A nanobody against an Escherichia tail fiber assembly protein

The surface that this nanobody covers on the Escherichia tail fiber assembly protein is built from helices, strands and connecting loops, and it mixes aromatic, aliphatic and charged side chains. All structures here are models, and every effect on binding is a prediction drawn from them.

Target sequence: MMKYLYVNNLAYPYELQSLYVEKGEWPEEKGVDIDEVIFREYFYDTPPEGKYRCVGEDGLPAWADIPPPTREEQIASAETKKQQLINQANEYINSKQWPGKAAIGRL

Starting binder: DVQLVESGGGVVQPGGSLRLSCVASGYTSSIYEMGWYRQAPGKEREKVAHIFNRFLTLYADSAKGRFTISRDESKNTVYLQMNSLRPEDTAAYYCRATVTFRGLDYWGQGTLVTVSS

Computed backbone of the complex, before any changes:
Amino acid sequence: MMKYLYVNNLAYPYELQSLYVEKGEWPEEKGVDIDEVIFREYFYDTPPEGKYRCVGEDGLPAWADIPPPTREEQIASAETKKQQLINQANEYINSKQWPGKAAIGRL
Amino acid sequence: DVQLVESGGGVVQPGGSLRLSCVASGYTSSIYEMGWYRQAPGKEREKVAHIFNRFLTLYADSAKGRFTISRDESKNTVYLQMNSLRPEDTAAYYCRATVTFRGLDYWGQGTLVTVSS
Repeated sequence: MMKYLYVNNLAYPYELQSLYVEKGEWPEEKGVDIDEVIFREYFYDTPPEGKYRCVGEDGLPAWADIPPPTREEQIASAETKKQQLINQANEYINSKQWPGKAAIGRL
Repeated sequence: DVQLVESGGGVVQPGGSLRLSCVASGYTSSIYEMGWYRQAPGKEREKVAHIFNRFLTLYADSAKGRFTISRDESKNTVYLQMNSLRPEDTAAYYCRATVTFRGLDYWGQGTLVTVSS
């Protein structure tokens, strides 16, 4: 049973087509129809390791290899992880040592 | 390159509500999927909610009926409305975006949500 229009690497459920049309957002491109099994594999389930969803030569979803990250991307990723750890540590310290905002507001 | 900044976390009592925001900047025209993940201390990071387009959203079972993901008209900001919060919702919440040309995931720095009396 075909439940989705797949076009430009996006899925549009036919069940909600009237809502998309009302907003002018139903795609006008040809696309291909996909069933719930294909939708689950490519949109709901976790991609296979090292893969991302792309448009295949037949217009259906396909898996492509994620290219190795560049050095700039590796550095940016490491900085984001570092900042996440700093934020978590600061929240822990503040929760142990700082009275709540409500205490300040009573002054 | 895409930068994601989360906000809206805090401390709330059980049954309370919070609204998280994630603002995307940089090369945002390449973003085609956004979502929210969370990680509690000592647990694996888990999917919470995902938005593909205006009406196509997916939720983890733990979030269904309590959380709502939405995107603003500009597509640069994604929200997570969290209602009926429980202590087990306590976690760092992360925004994720996936871009079209490399399949790379971009992650925000996180915002902490604590649900406690």

Residues are numbered sequentially along each chain, without an antibody numbering scheme. At the outset, the binder's CDR2 loop lies against target A11, P13, L19, Y20, K23, E25, F39, F43 and Y44, with further contacts from CDR1, CDR3 and the framework. Every substitution is in the binder, and each trial is compared with the parent sequence, meaning the best design up to that point.

Trial 1. R54L + L56F alters two CDR2 residues. R54 lies against target K23 and forms a salt bridge with E25, while L56 contacts target A11, P13 and F39 and hydrogen-bonds to Y20 through its backbone. The predicted verdict is an impaired binder. No reliable pose emerges. Leucine cannot keep the salt bridge and phenylalanine may crowd its site, but the two effects cannot be separated.

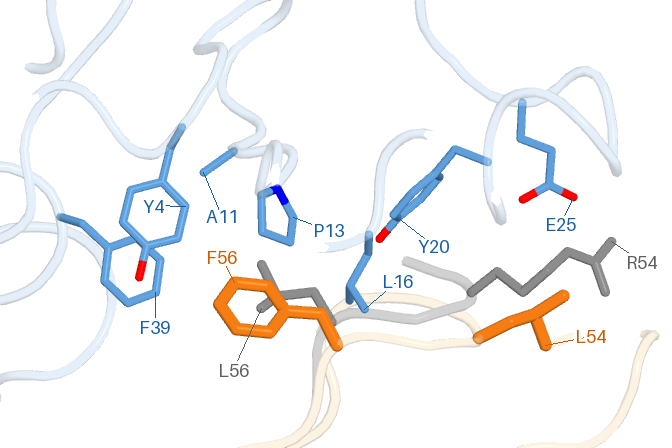
R54L + L56F near target A11, P13, Y20, E25 and F39, with old side chains in gray, new ones in orange and target residues in blue. Throughout, dashed lines are the polar contacts of just the one model drawn; the text counts only contacts that most of the models share.

Trial 2. R54V + G103S replaces the same arginine and a CDR3 glycine that grazes target Y52 and I66. Should these substitutions be made, recognition of the target is expected to deteriorate sharply. The model finds no dependable placement. Loss of the positive charge beside target E25 is a plausible cause, although the serine may also restrict CDR3.

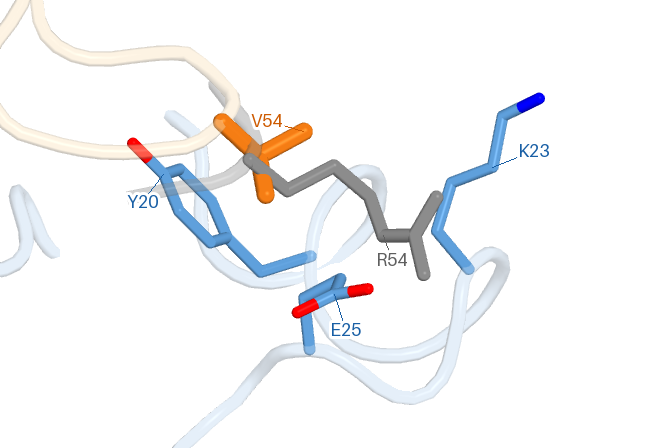
R54V with target Y20, K23 and E25.

Trial 3. R54K + F55Y changes the salt-bridging arginine and its neighbor, which rests on target L19, Y20 and K23. The pair leaves the nanobody a stronger predicted binder and enters the parent sequence. In a shifted pose, K54 keeps the salt bridge, while Y55 stays on L19 and Y20 and adds a hydrogen bond to E25. Binder F52 also reaches target Y44. Offering the E25 carboxylate both a charge and a hydroxyl may explain the gain, though neither substitution is tested alone.

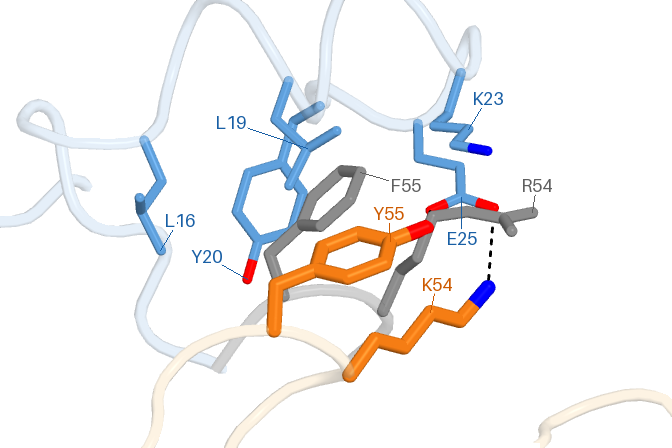
R54K + F55Y with target L19, Y20, K23 and E25.

Trial 4. Y55G + Y59W removes the ring that covers target L19, Y20 and E25, and enlarges a CDR2 residue that only brushes target Y44. Predicted affinity falls steeply, and the complex has no reliable pose. Glycine supplies neither the nonpolar surface nor the hydroxyl of Y55, which makes it the likelier cause, but the tryptophan may contribute.

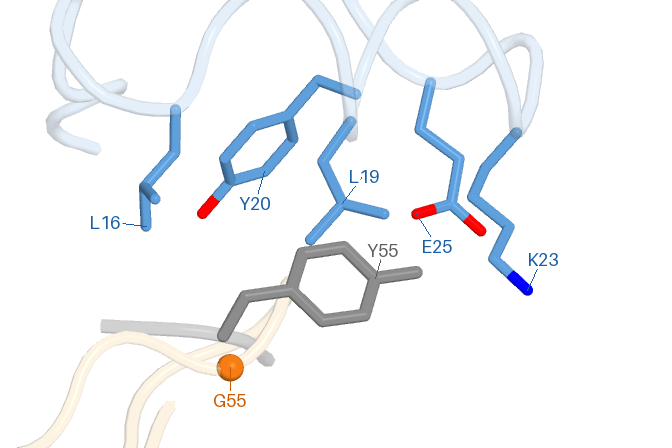
Y55G, laid onto the parent's pose, with target L19, Y20, K23 and E25.

Trial 5. L58S replaces a CDR2 leucine nestled against target F39 and Y44. The verdict from modeling is a severely impaired binder. This single change is enough to leave the pose uncertain. Serine is short and polar, so it probably fails to cover the two aromatic rings that leucine shields from water.

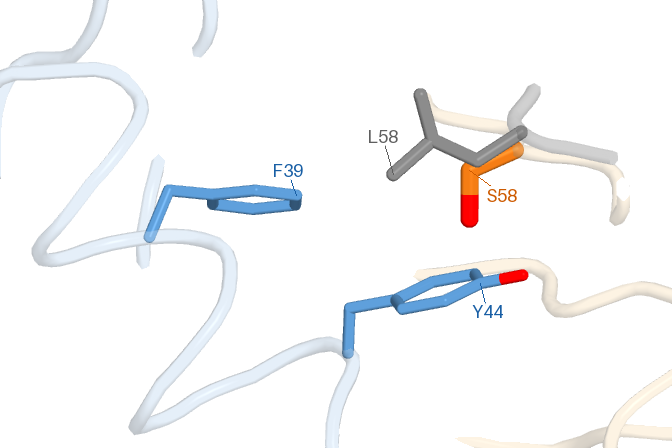
L58S with target F39 and Y44.

Trial 6. R102V shortens a CDR3 arginine that, in the current parent sequence, makes only glancing contact with target Y52, P67 and E73. With this substitution, recognition is expected to continue essentially unaltered, and R102 is kept. Valine just brushes target Y52. The arginine's charge apparently contributes little here, and a small hydrophobic group adds little in its place.

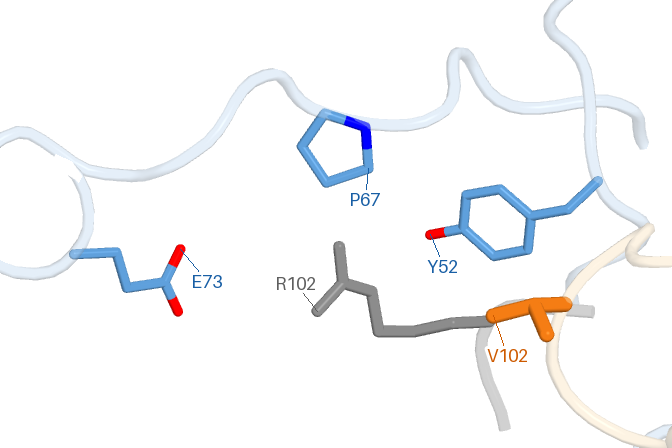
R102V with target Y52, P67 and E73.

Trial 7. N53S affects a CDR2 asparagine that hydrogen-bonds to the backbone of target A11, lies against Y12 and Y20, and makes a backbone hydrogen bond with Y20. The substitution leaves a far weaker predicted binder, with no trustworthy pose. Serine remains polar but is probably too short to fill the space beside the two tyrosines.

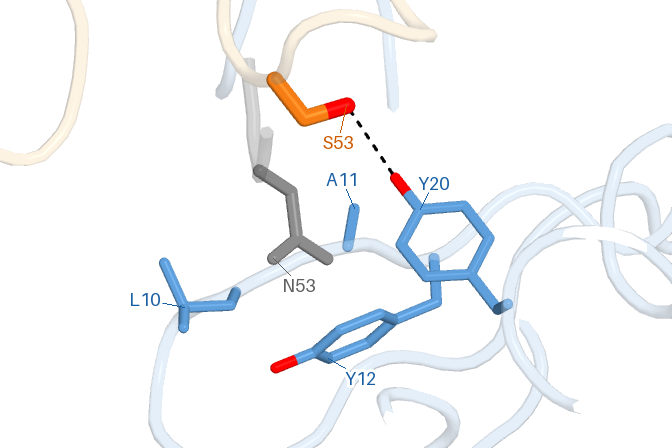
N53S with target A11, Y12 and Y20.

Trial 8. Y59L + T100F changes the tyrosine at the edge of target Y44 and a CDR3 threonine with a backbone hydrogen bond to target N9. Predicted affinity drops greatly. L59 still skims Y44, and F100 leans on N9 without the hydrogen bond. The pose moves: binder F52 leaves target Y44, while binder E33 pairs with target R53 and the framework reaches target Q88 and E91. These new contacts apparently do not compensate, and the loss cannot be assigned to either substitution.

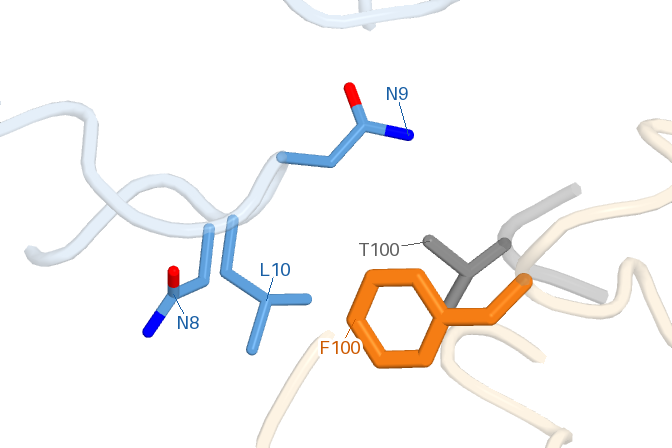
T100F, with the old binder laid onto the new pose, beside target N8, N9 and L10.

Trial 9. T100H changes only the threonine bonded to target N9. The computed verdict is an equivalent binder, so the parent sequence stands. Histidine rests against N9 in place of the hydrogen bond. That bond therefore seems dispensable, and the position has room for at least a small ring.

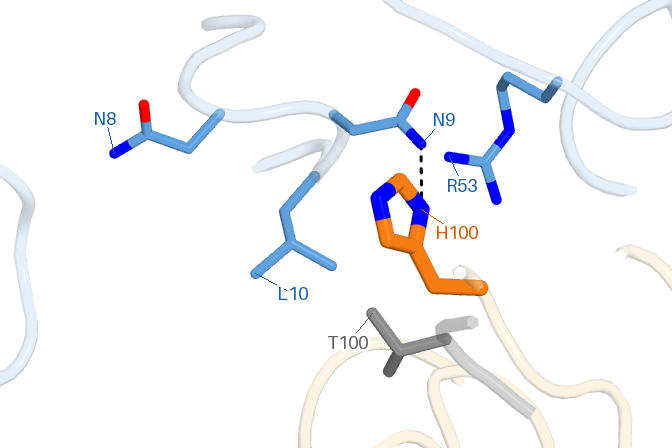
T100H with target N8, N9, L10 and R53.

Trial 10. R102Y returns to the arginine that grazes target Y52, P67 and E73. Should it be made, recognition is predicted to improve, and Y102 joins the parent sequence. The new ring settles against target Y52. Since valine makes no difference here, the benefit likely comes from a broad aromatic face that reaches the target's ring, more than from removing the charge.

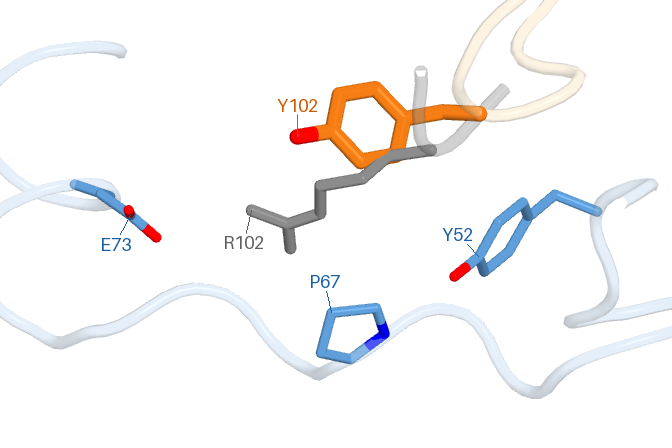
R102Y with target Y52, P67 and E73.

Trial 11. F52A + T100M + Y102V alters three binder residues: F52 lies on target F39 and Y44, T100 contacts target N9 and L10, and Y102 meets target Y52. Together they leave a much weaker binder in the model, with no reliable pose. Two aromatic contacts are removed at once. Earlier trials suggest that valine merely gives back the gain at 102, so the cavity left by alanine is a reasonable suspect, though methionine may add to the cost.

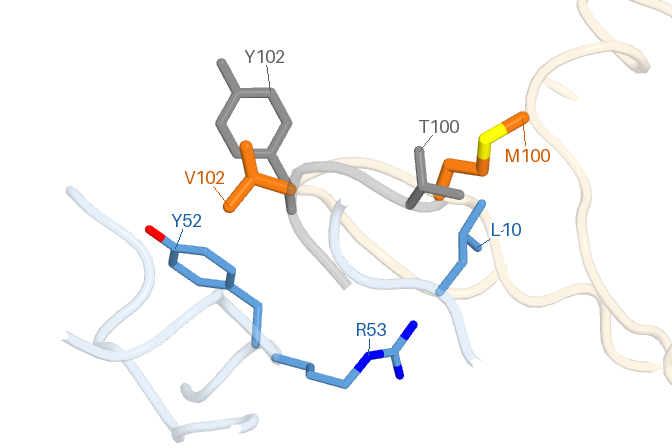
T100M + Y102V with target L10, Y52 and R53.

Trial 12. K54Y + L58I + Y102N replaces the lysine paired with target E25, the leucine on target F39 and Y44, and the ring on target Y52. Predicted affinity goes down by a wide margin. In a shifted pose, I58 retains both aromatic neighbors, but Y54 and N102 hardly reach their partners. The lost salt bridge and ring contact offer a likely explanation, and isoleucine's own effect remains unknown.

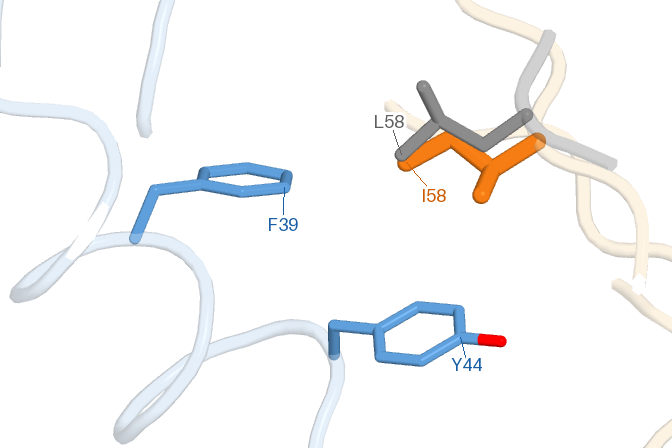
L58I with target F39 and Y44.

Trial 13. N53M + G103Y changes the asparagine held by target A11 and Y20 and the glycine near target Y52. The predicted verdict is an impaired binder. M53 gives up the A11 hydrogen bond but contacts target L10, Y12 and Y20 and keeps its backbone bond to Y20. Y103 takes up target Y52, and binder Y102 loses it. The adjacent tyrosines may compete for one surface, so the result does not establish that methionine is unsuitable.

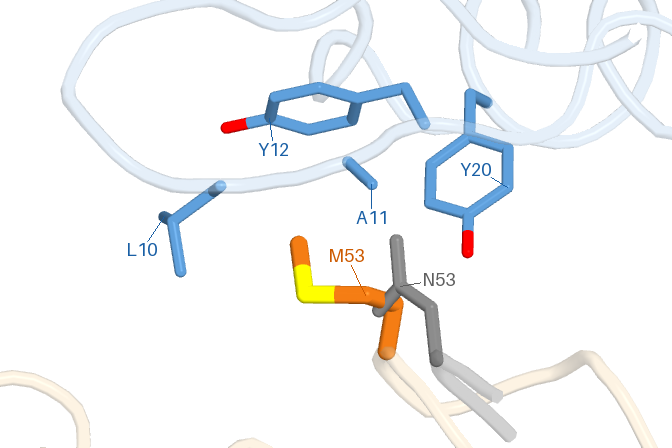
N53M with target L10, A11, Y12 and Y20.

Trial 14. E33L + F52Y + N53L combines changes to a CDR1 glutamate that now has no steady contact, the phenylalanine on target F39 and Y44, and the asparagine bonded to target A11 and Y20. With all three, recognition is expected to improve, and the variant becomes the parent sequence. Binder Y52 hydrogen-bonds to the A11 backbone and lies against A11, F39 and F43. L53 contacts target Y12 and Y20, keeping the backbone bond, while L33 covers target Y44. As the pose shifts, binder H50 also meets Y44, binder K47 pairs with target D45, and binder Y32 trades contact with target F43 for a hydrogen bond to target R53. The tyrosine appears to take over the asparagine's polar role, freeing position 53 for a hydrophobic residue, but the credit belongs to the set.

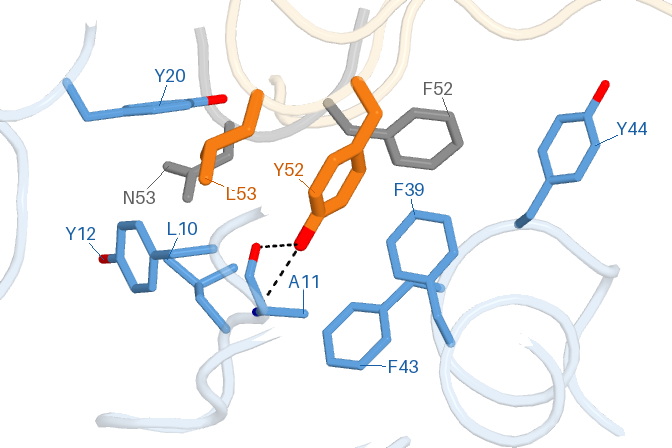
F52Y + N53L with target A11, Y12, Y20, F39, F43 and Y44.

Trial 15. L53G + Y55G strips away the leucine on target Y12 and Y20 and the tyrosine spanning target L19, Y20, K23 and E25. This leaves a far weaker predicted binder that cannot be placed with confidence. Both side chains contact Y20, so their removal probably exposes that ring, and two glycines may also loosen CDR2.

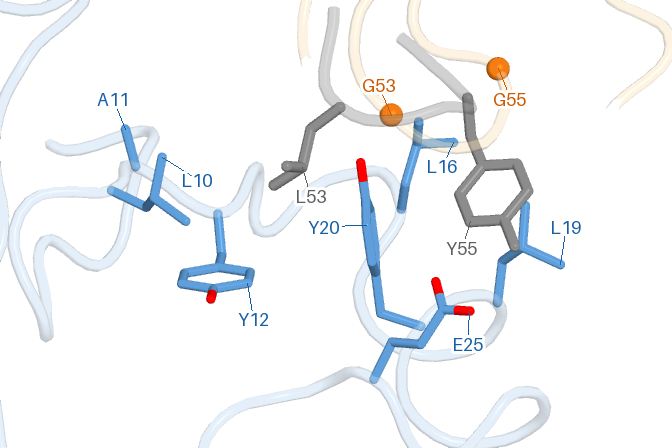
L53G + Y55G, laid onto the parent's pose, with target Y12, L19, Y20 and E25.

Trial 16. Y32F + Y55N + L58Q affects the hydrogen bond from binder Y32 to target R53, the ring over target L19, Y20, K23 and E25, and the leucine on target F39 and Y44. Predicted affinity declines sharply, and no dependable pose is found. Phenylalanine lacks the hydroxyl, and the two amides are probably poor replacements for nonpolar surface. This agrees with L58S, although the three effects are confounded.

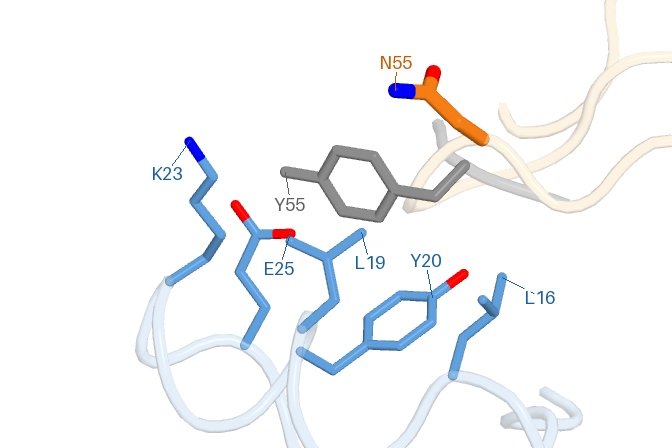
Y55N, laid onto the parent's pose, with target L19, Y20, K23 and E25.

Trial 17. Y52F + K54R restores two starting residues. Binder Y52 hydrogen-bonds to the backbone of target A11 and contacts F39 and F43, while K54 pairs with target E25. The modeled verdict is a severely impaired binder. The pose shifts, yet F52 keeps the nonpolar contacts and R54 keeps the salt bridge. The clearest loss is the A11 hydrogen bond, which leucine at 53 cannot supply as asparagine once did. That may explain why phenylalanine serves earlier but not here, though a cost from arginine is not excluded.

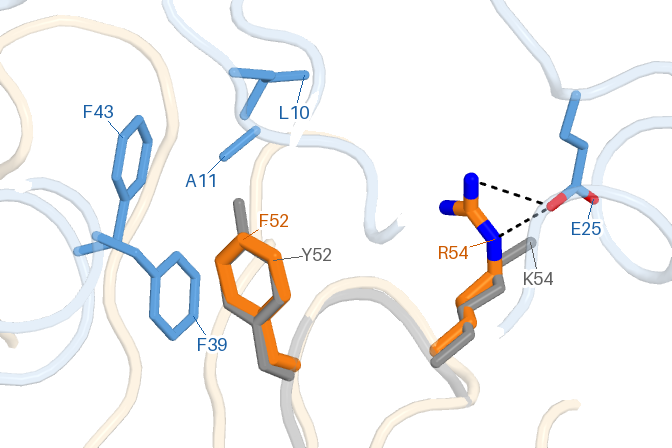
Y52F + K54R with target A11, E25, F39 and F43.

Trial 18. L56N replaces a leucine that now sits against target P13 and L16 with an amide of similar size. Should this be done, recognition is predicted to deteriorate markedly. N56 retains L16 but loses P13, and the pose moves, bringing binder Y32 onto target F43. A polar group likely pays for shedding water between these nonpolar residues and gains no hydrogen bond in return.

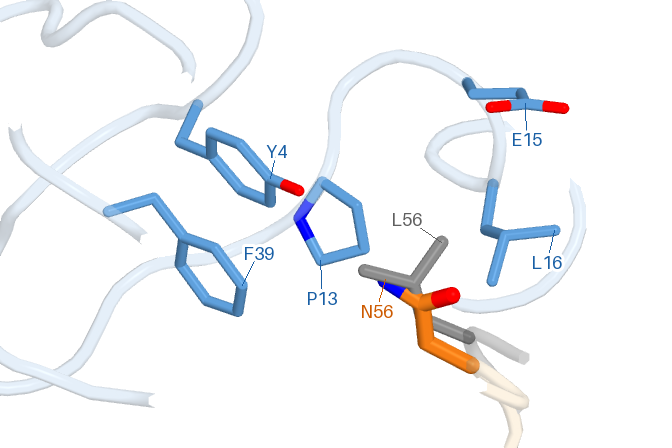
L56N with target Y4, P13, L16 and F39.

Trial 19. L56H + Y102I changes the same leucine and the tyrosine lying on target Y52 and P67. The pair leaves a much weaker predicted binder. H56 keeps P13 and L16, reaches target F39 and hydrogen-bonds to target Y4, whereas I102 only skims target K51, Y52 and I66. The pose shifts, and binder L53 loses its backbone bond to target Y20. Histidine's added contacts may come at the price of displacing CDR2, but the missing ring at 102 could also be responsible.

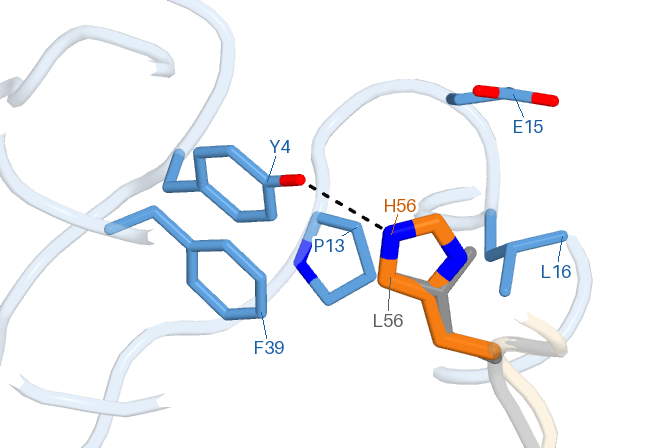
L56H, with the old binder laid onto the new pose, beside target Y4, P13, L16 and F39.

The best design overall is that of trial 14, which carries E33L + F52Y + N53L + R54K + F55Y + R102Y. It is predicted to bind far better than the starting nanobody, and its interface is modeled with confidence.

Final binder: DVQLVESGGGVVQPGGSLRLSCVASGYTSSIYLMGWYRQAPGKEREKVAHIYLKYLTLYADSAKGRFTISRDESKNTVYLQMNSLRPEDTAAYYCRATVTFYGLDYWGQGTLVTVSS

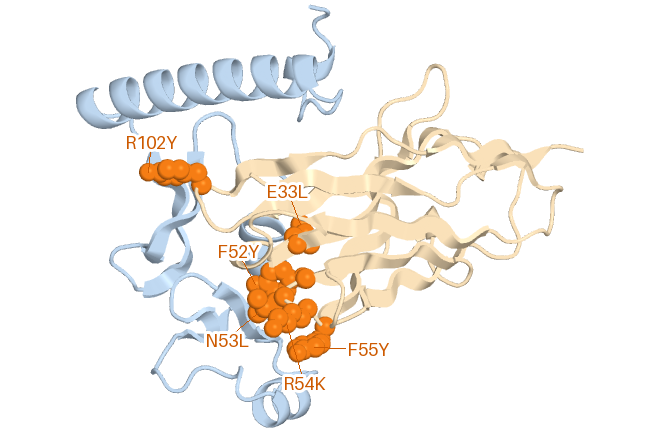
The final complex, with the target in pale blue, the binder in pale orange and the side chains that differ from the start as orange spheres.

The predictions favor a binder whose CDR2 lays a largely hydrophobic face over the target's aromatic and aliphatic residues, with a few well-placed polar groups. Leucine suits position 56 against target P13 and L16, and position 58 against target F39 and Y44. Position 53 seems to need enough bulk to meet target Y12 and Y20. Leucine serves there when tyrosine at 52 supplies the hydrogen bond to the target A11 backbone and covers F39 and F43. Target E25 is best met by lysine at 54 together with tyrosine at 55, whose ring also covers target L19 and Y20.

Outside CDR2, the models favor tyrosine at 102 against target Y52 and P67. Leucine at 33 on target Y44 and tyrosine at 32 bonded to target R53 belong to the best design, though neither is tested alone, and position 100 tolerates histidine as well as threonine.

The predictions disfavor polar residues at 56 and 58 and serine at 53. Combinations also fare poorly when they shrink the side chain at 52 or 55, remove the charge at 54, put a second ring at 103, or leave the target A11 backbone without a hydrogen-bond partner. New contacts are no assurance of a predicted gain when they come with a shifted pose and the loss of established ones.